Biochemist: Which surface does this nanobody cover on its target, an alkyl sulfatase C-terminal domain-containing protein from Planctomycetota? Here are the sequences, each numbered sequentially.

Target: MASPAPADFTAILARMIALIDTKLSPVQREKLATAMPSIQWEFPDVDTKLCLAASNDALRVAEPVDHPPFVVRMARSTLEDAAFGRRSLGAAFLAGRIHVRGMNPLRLREFIMLVDPLLESYREAYLESASPPSAPVS

Starting nanobody: QVQLVEYGGGSVQAGGYLRLSCVASGSLSDFIVMGWYRQAPGKERELVASILGPVGPDYADSVKGRFTISRDNAKNTVYLQMNSLKPEDTAVYYCAAVLLTGTGTSYWGQGTQVTVSS

Structure prediction before any mutation:
């Protein structure tokens, strides 16, 4: 079995979205979909955009749009620093490293619920992309 | 217009405690994040603690286990409980916040002096 090729950032983000979906209960997914049916992630430093589309059934990757109703923008390194515990998202917000458009109190509640599953899933997706698969163990 | 006002500074002996308060002019629900910075004379301002809702309060290594950040929405107030104070904690402490819109702009209080004597 060939080792996975080094993943580009878009592939890591797509895998992250799939992993988040496995960490949400049906109630959590429904509440997310109600508050934020679309979350557009933008990383201008690496010219990457990707949309998380939330429905009652699943979280999916969707194509980015020109005027998203909810967008989170940051550097790739800002996301990675948070995922690996080097700098929290809170610290990044205070330092002006994260820009959000379309936030409101309802969305904030569901965004906060999403933070830990998101960072955990990014870590997992990143590590999968950086490491060849291990030989199977019984 | 965002206004943040710090209270609770003062002088205390090493090993003592203080609780700082940051009172916001509006509802705390208007902010995505709040935090505390400090600046000692001749030093750069450093982040001491931040809170993004109930998720993952974060602390500088130098204060972990001694300081606790918390919020009280009913009082529109964010607190910094400072225990086991050291002379090195002597600084002006500033409250900071970012509005819910996430414009990349931080708002600041005027600061409150904390002095820890040995």

Structural biologist: A largely hydrophobic patch: the target's helical Gly90, Ala91, Phe93, Leu94, Pro105, Leu108 and Ile112, bordered by Ser88 in a loop and Val100 in a strand. All three CDRs and two framework residues touch it. Every structure and binding outcome here is computed rather than measured.

Biochemist: Each step mutates the parent, the best nanobody so far. Is p.Val33Leu/p.Pro54Trp/p.Gly104Tyr favourable for binding?

Structural biologist: Strongly unfavourable, by prediction. The parent's Val33 sits against target Gly90, Phe93 and Leu94, its Pro54 meets Ile112, and its Gly104 skims His99. All three grow, perhaps crowding the interface, and no reliable complex emerges.

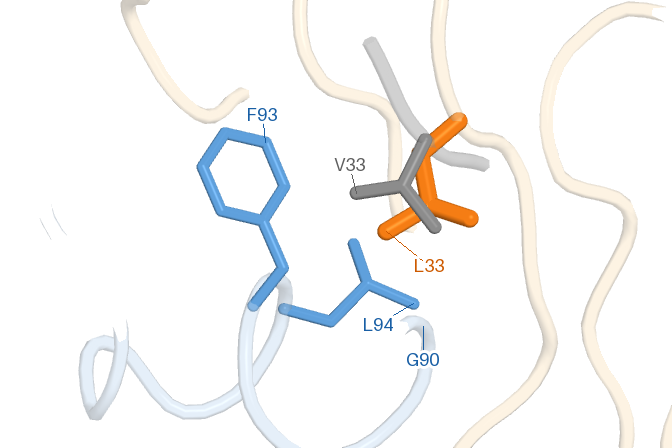
Binder p.Val33Leu beside target Gly90, Phe93 and Leu94, with the old side chain gray, the new orange and target residues blue. Throughout, dashed lines are the polar contacts of just the one model drawn; the description keeps to bonds found in a majority of the models.

Biochemist: With p.Ser29Asn/p.Gly35Ser/p.Thr103Ile, do we lose affinity?

Structural biologist: Yes, predicted affinity falls sharply. The original residues only graze target Pro105, Leu94 and His99, respectively, and the variant's placement is uncertain, so contacts explain little.

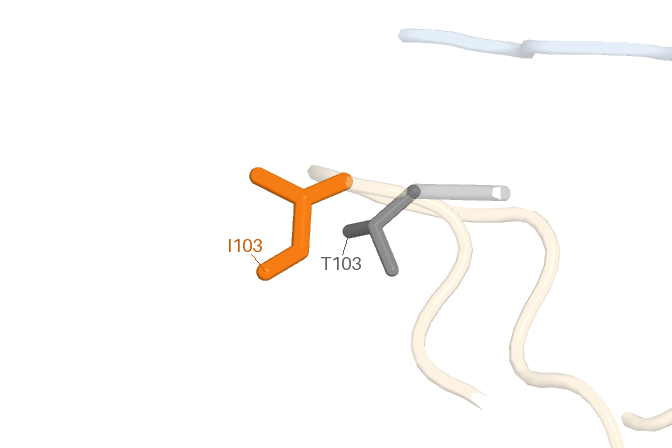
Binder p.Thr103Ile overlaid on the parent's pose, with no target residue near enough to draw.

Biochemist: Would p.Ser29Gly/p.Pro54Val/p.Ser106Gly bind better or worse than the parent?

Structural biologist: Much worse, in the model. Glycine has no hydroxyl, and binder position 106 loses its hydrogen bond to the target's Leu94 backbone. The new Val54 only brushes target Ile112, and Gly29 makes no lasting contact. The lost bond may matter, but it isn't isolated.

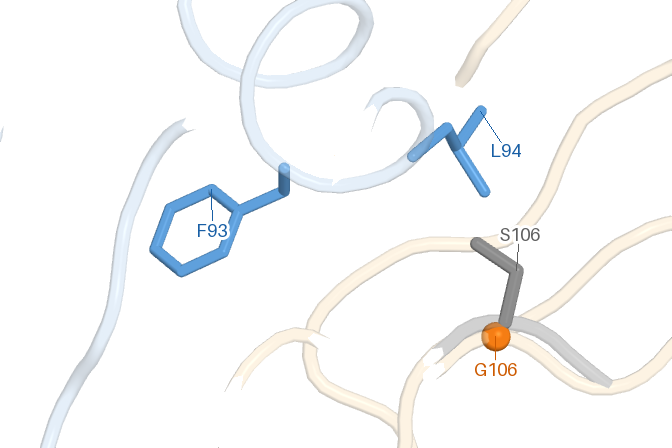
Binder p.Ser106Gly near target Phe93 and Leu94.

Biochemist: Is p.Ile32Gly/p.Ser50Phe/p.Leu52Glu favourable or unfavourable?

Structural biologist: Predicted to be very unfavourable, with no dependable pose. Binder Ile32 and Leu52 both cover target Phe93, so this removes one hydrophobic partner and charges the other. Phenylalanine may also be too large where binder Ser50 skirts target Gly90 and Ala91.

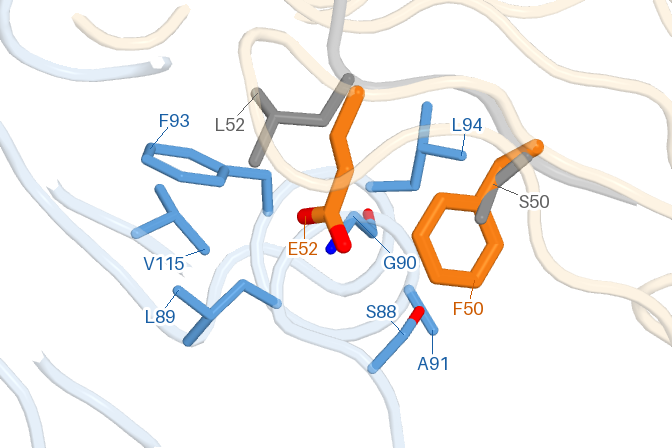
Binder p.Leu52Glu and p.Ser50Phe overlaid on the parent's pose, near target Gly90, Ala91, Phe93 and Leu94.

Biochemist: Does p.Ile32Glu/p.Gly104Phe cost affinity?

Structural biologist: Yes, a great deal of computed affinity, and the docking is unresolved. Glutamate in CDR1 would face target Phe93 and Leu108, which cannot compensate a buried charge. The added ring in CDR3 might also crowd target Ile98 and His99.

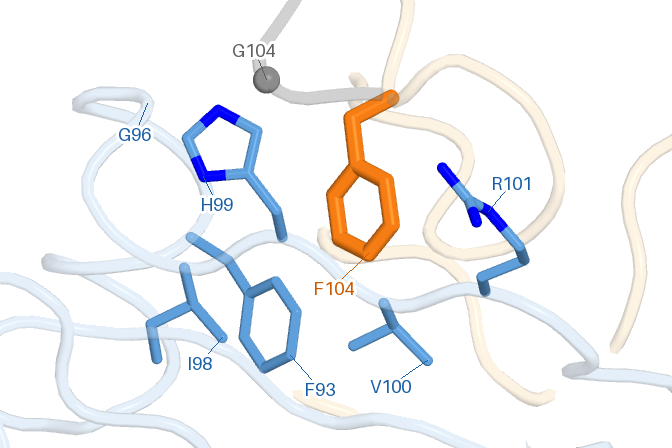
Binder p.Gly104Phe overlaid on the parent's pose, near target Gly96, Ile98 and His99.

Biochemist: How does p.Val33Gly/p.Ala97Val/p.Leu100Ser compare with the parent?

Structural biologist: Its predicted binding is far worse. The parent's Leu100 nestles against target Met103, Asn104, Pro105 and Leu108. Shrinking both it and Val33 probably strips away hydrophobic packing, while binder Ala97, at the fringe of target Leu94, gains bulk. No convincing pose remains.

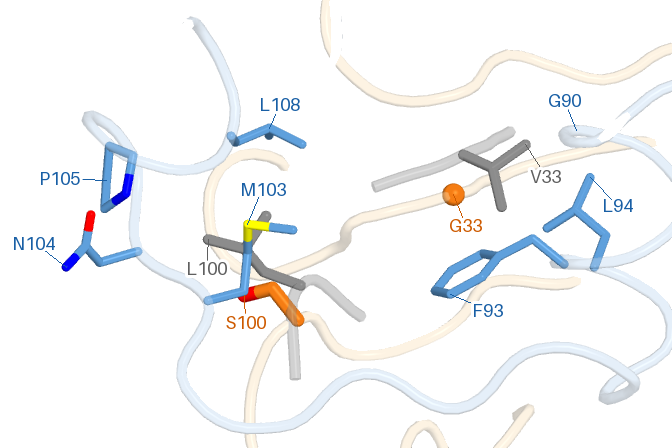
Binder p.Leu100Ser and p.Val33Gly near target Phe93, Leu94, Pro105 and Leu108.

Biochemist: Does p.Leu52Glu/p.Leu100Ile favour binding?

Structural biologist: No, it looks highly unfavourable computationally, with no trustworthy complex. Isoleucine keeps the binder's position 100 hydrophobic, so I suspect the glutamate, which again puts charge beside target Phe93.

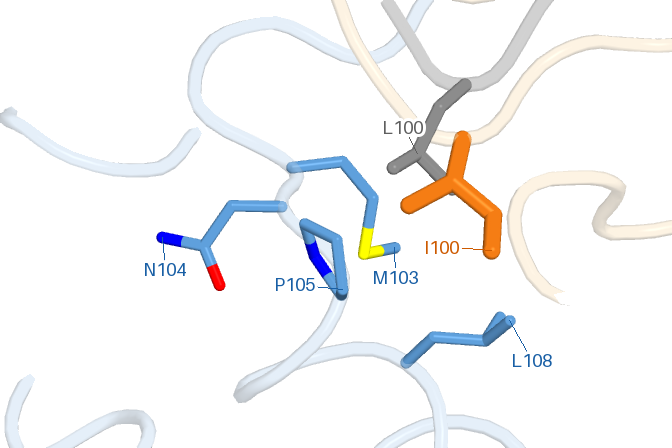
Binder p.Leu100Ile beside target Met103, Asn104, Pro105 and Leu108.

Biochemist: If we make p.Val33Arg/p.Gly53Ser, does affinity drop?

Structural biologist: Yes, steeply, the model predicts, and it cannot place the nanobody securely. Long, charged arginine seems ill suited to valine's spot against target Phe93 and Leu94. Serine also restricts the CDR2 backbone near target Ile112.

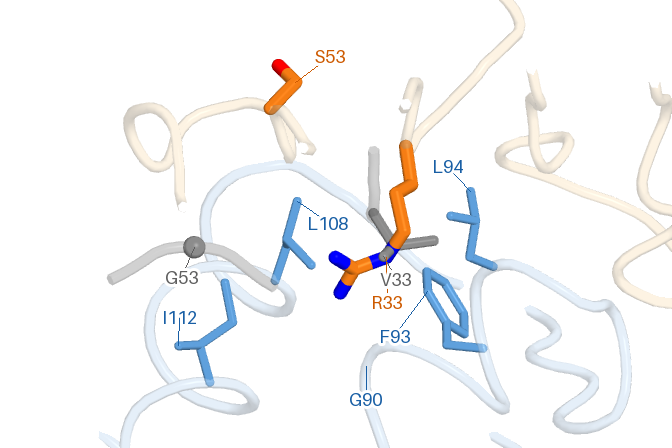
Binder p.Val33Arg and p.Gly53Ser near target Gly90, Phe93, Leu94 and Ile112.

Biochemist: Is p.Phe31Trp/p.Leu100Gln/p.Gly102Pro a better or worse binder?

Structural biologist: Expected to be much worse, without a settled pose. Glutamine brings polarity to leucine's mostly hydrophobic site, and tryptophan enlarges a residue bordering target Leu108. Binder Gly102 pairs backbone to backbone with target Val100, which proline could disturb.

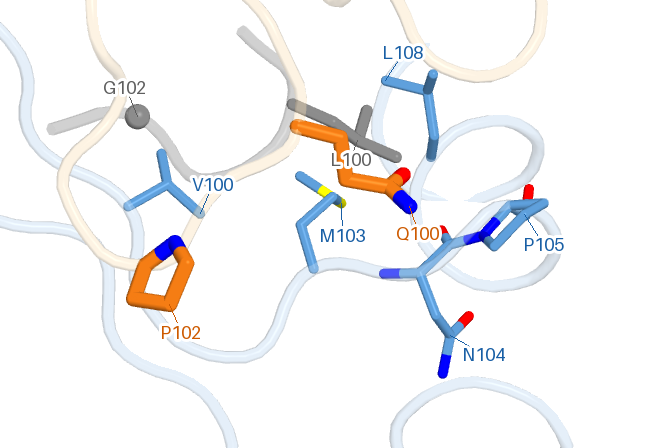
Binder p.Leu100Gln and p.Gly102Pro near target Val100, Met103, Pro105 and Leu108.

Biochemist: Is p.Leu100Gly/p.Thr103Leu favourable?

Structural biologist: Unfavourable in the prediction, though less drastically. The binder's Gly100 keeps only faint contact with target Met103 and Leu108. Its Leu103 now reaches target Arg101, its Ile32 gains Phe111 and its Leu52 gains Val115, but these apparently don't replace the missing leucine.

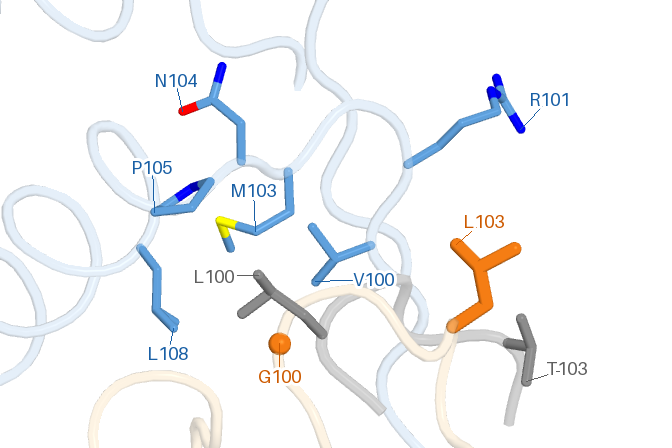
Binder p.Leu100Gly and p.Thr103Leu near target Arg101, Met103, Pro105 and Leu108.

Biochemist: Do we lose affinity with p.Val98Asp/p.Ser106Thr?

Structural biologist: Yes, the predicted loss is large, and the pose is unreliable. Both CDR3 residues engage target Leu94, valine by packing and serine through a hydrogen bond. Threonine retains a hydroxyl, so aspartate against leucine seems the likelier problem.

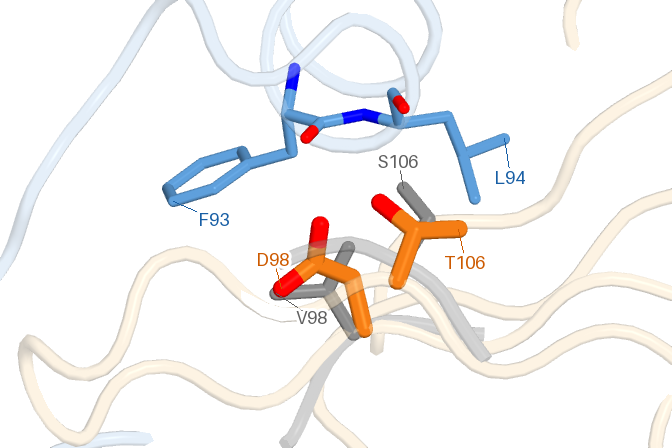
Binder p.Val98Asp and p.Ser106Thr overlaid on the parent's pose, near target Phe93 and Leu94.

Biochemist: Would p.Gly35Val/p.Pro54Tyr/p.Gly102Thr bind better or worse?

Structural biologist: Far worse, as modelled. The binder gains bulk beside target Leu94, Ile112 and Val100 at once. With no credible pose, I can't say which matters.

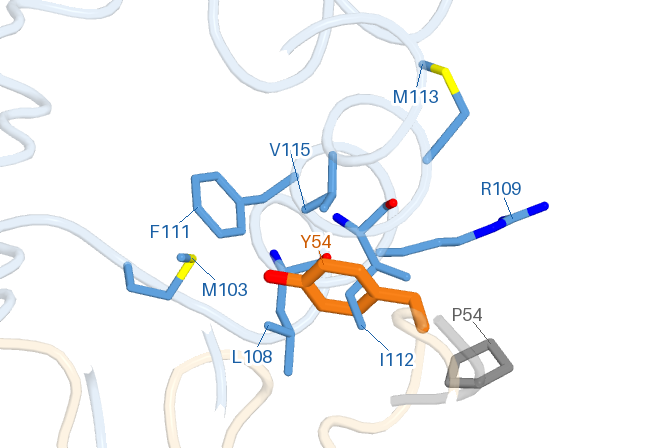
Binder p.Pro54Tyr overlaid on the parent's pose, near target Leu108, Phe111, Ile112 and Val115.

Biochemist: Is p.Gly35Phe/p.Gly53Met/p.Asp58Arg favourable or not?

Structural biologist: Markedly unfavourable by computation, and the binding mode is uncertain. Binder Asp58 hydrogen-bonds to target Ser88, and arginine reverses its charge near target Arg87. The two glycines, beside target Leu94 and Ile112, may also lack room for large replacements.

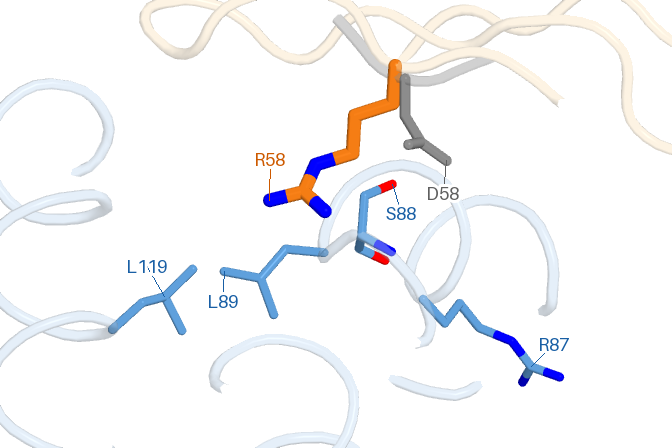
Binder p.Asp58Arg overlaid on the parent's pose, near target Arg87, Ser88 and Leu89.

Biochemist: Does p.Ser50Asn/p.Leu52Val/p.Gly102Tyr weaken binding?

Structural biologist: Yes, predicted affinity drops heavily. The binder's Asn50 now rests on target Gly90, but its shorter Val52 loses Phe93, merely grazing Gly90 and Ile112. Its Tyr102 loses the backbone bond to target Val100. Uncovering Phe93 plausibly contributes.

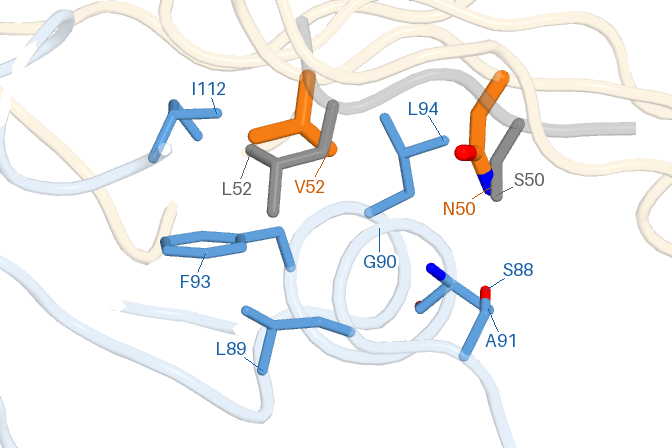
Binder p.Ser50Asn and p.Leu52Val near target Gly90, Phe93 and Ile112.

Biochemist: Would p.Gly56Ile/p.Gly102Asp bind better or worse than the parent?

Structural biologist: Far better, by prediction, so it becomes the parent. Binder Gly56 had no stable contact, whereas isoleucine lies against target Ile112 and Val115, and neighbouring Val55 loosens its hold on Ile112. The new Asp102 gives up the bond to target Val100, which therefore appears dispensable. The added hydrophobic packing is the likelier cause, though neither mutation appears alone.

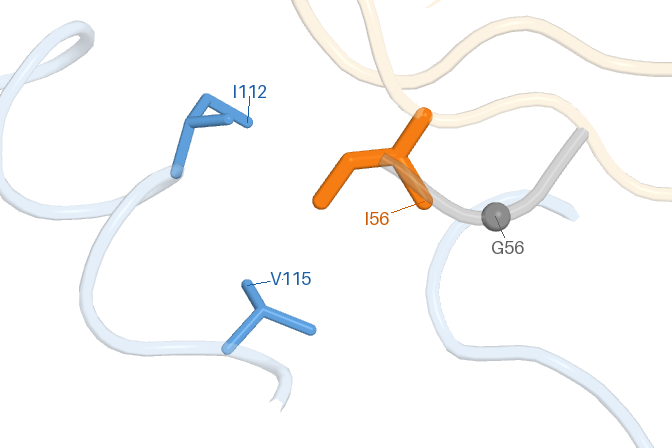
Binder p.Gly56Ile beside target Ile112 and Val115.

Biochemist: On that parent, is p.Pro54Glu/p.Val55Thr/p.Leu100Ile favourable?

Structural biologist: Favourable, the model says, and all three carry forward. Binder positions 54 and 55 now only skim target Ile112, so may tolerate polarity: Glu54 loses contact and Thr55 still brushes it. Binder Ile100 keeps all of leucine's partners, supporting my suspicion of Glu52 earlier. The binder's Ile32 also gains target Phe111, and its Thr103 gains target Val100. No single mutation can take the credit.

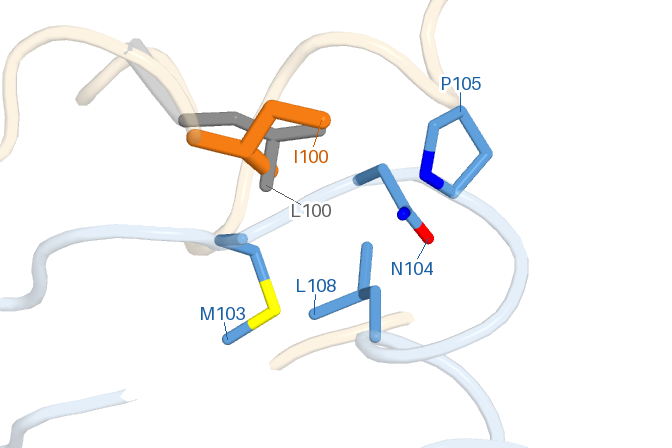
Binder p.Leu100Ile against target Met103, Asn104, Pro105 and Leu108.

Biochemist: If we add p.Ile32Met/p.Thr103Phe, do we lose affinity?

Structural biologist: Yes, predicted affinity falls, so the parent stays. Binder Thr103 touches target Phe93 and Val100 and hydrogen-bonds to the latter's backbone, all of which phenylalanine loses. Binder Met32 keeps target Phe93 and Leu108 but trades Phe111 for Val100 and Met103, while binder Leu52 leaves target Leu89 and Gly90. Losing the threonine's contacts probably contributes.

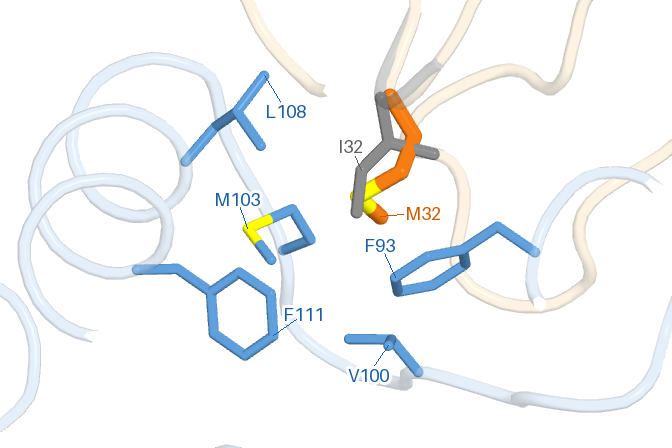
Binder p.Ile32Met among target Phe93, Val100, Met103, Leu108 and Phe111.

Biochemist: Which design is best overall?

Structural biologist: The one carrying p.Pro54Glu/p.Val55Thr/p.Gly56Ile/p.Leu100Ile/p.Gly102Asp, predicted to bind far better than the start, with a confidently modelled interface.

Its sequence: QVQLVEYGGGSVQAGGYLRLSCVASGSLSDFIVMGWYRQAPGKERELVASILGETIPDYADSVKGRFTISRDNAKNTVYLQMNSLKPEDTAVYYCAAVLITDTGTSYWGQGTQVTVSS

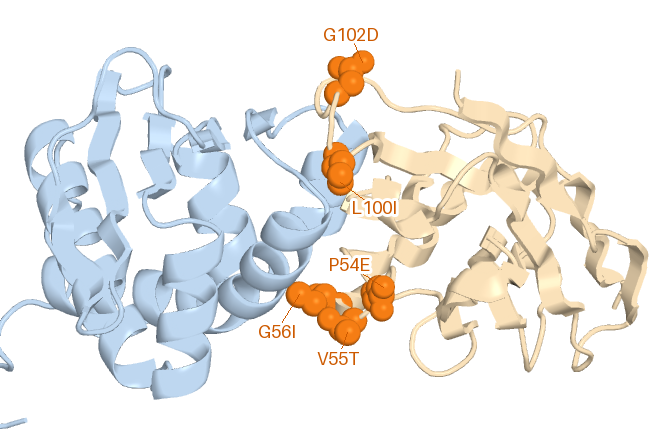
The final complex, with the target pale blue, the binder pale orange and side chains differing from the start as orange spheres.

Biochemist: So what does this target want from a binder?

Structural biologist: The predictions favour medium-sized aliphatic side chains over its hydrophobic patch. The binder's Ile32, Val33 and Leu52 surround target Phe93, while its Val98 and framework Tyr37 cover Leu94 and its Leu47 meets Ala91. Its Ile56 extends the cover to target Ile112 and Val115, and isoleucine or leucine at its position 100 fits against Pro105 and Leu108. Around the rim, binder Asp58, Thr103 and Ser106 hydrogen-bond to target Ser88 and the backbones of Val100 and Leu94, respectively.

Charge looks acceptable at binder positions 54 and 102, which end up out of contact. Since mutations always come in groups, the warnings are inferences: avoid charge at binder positions 32, 33, 52 and 98, shrinking the hydrophobic core residues, and adding bulk at Gly35, Gly53 or Gly104.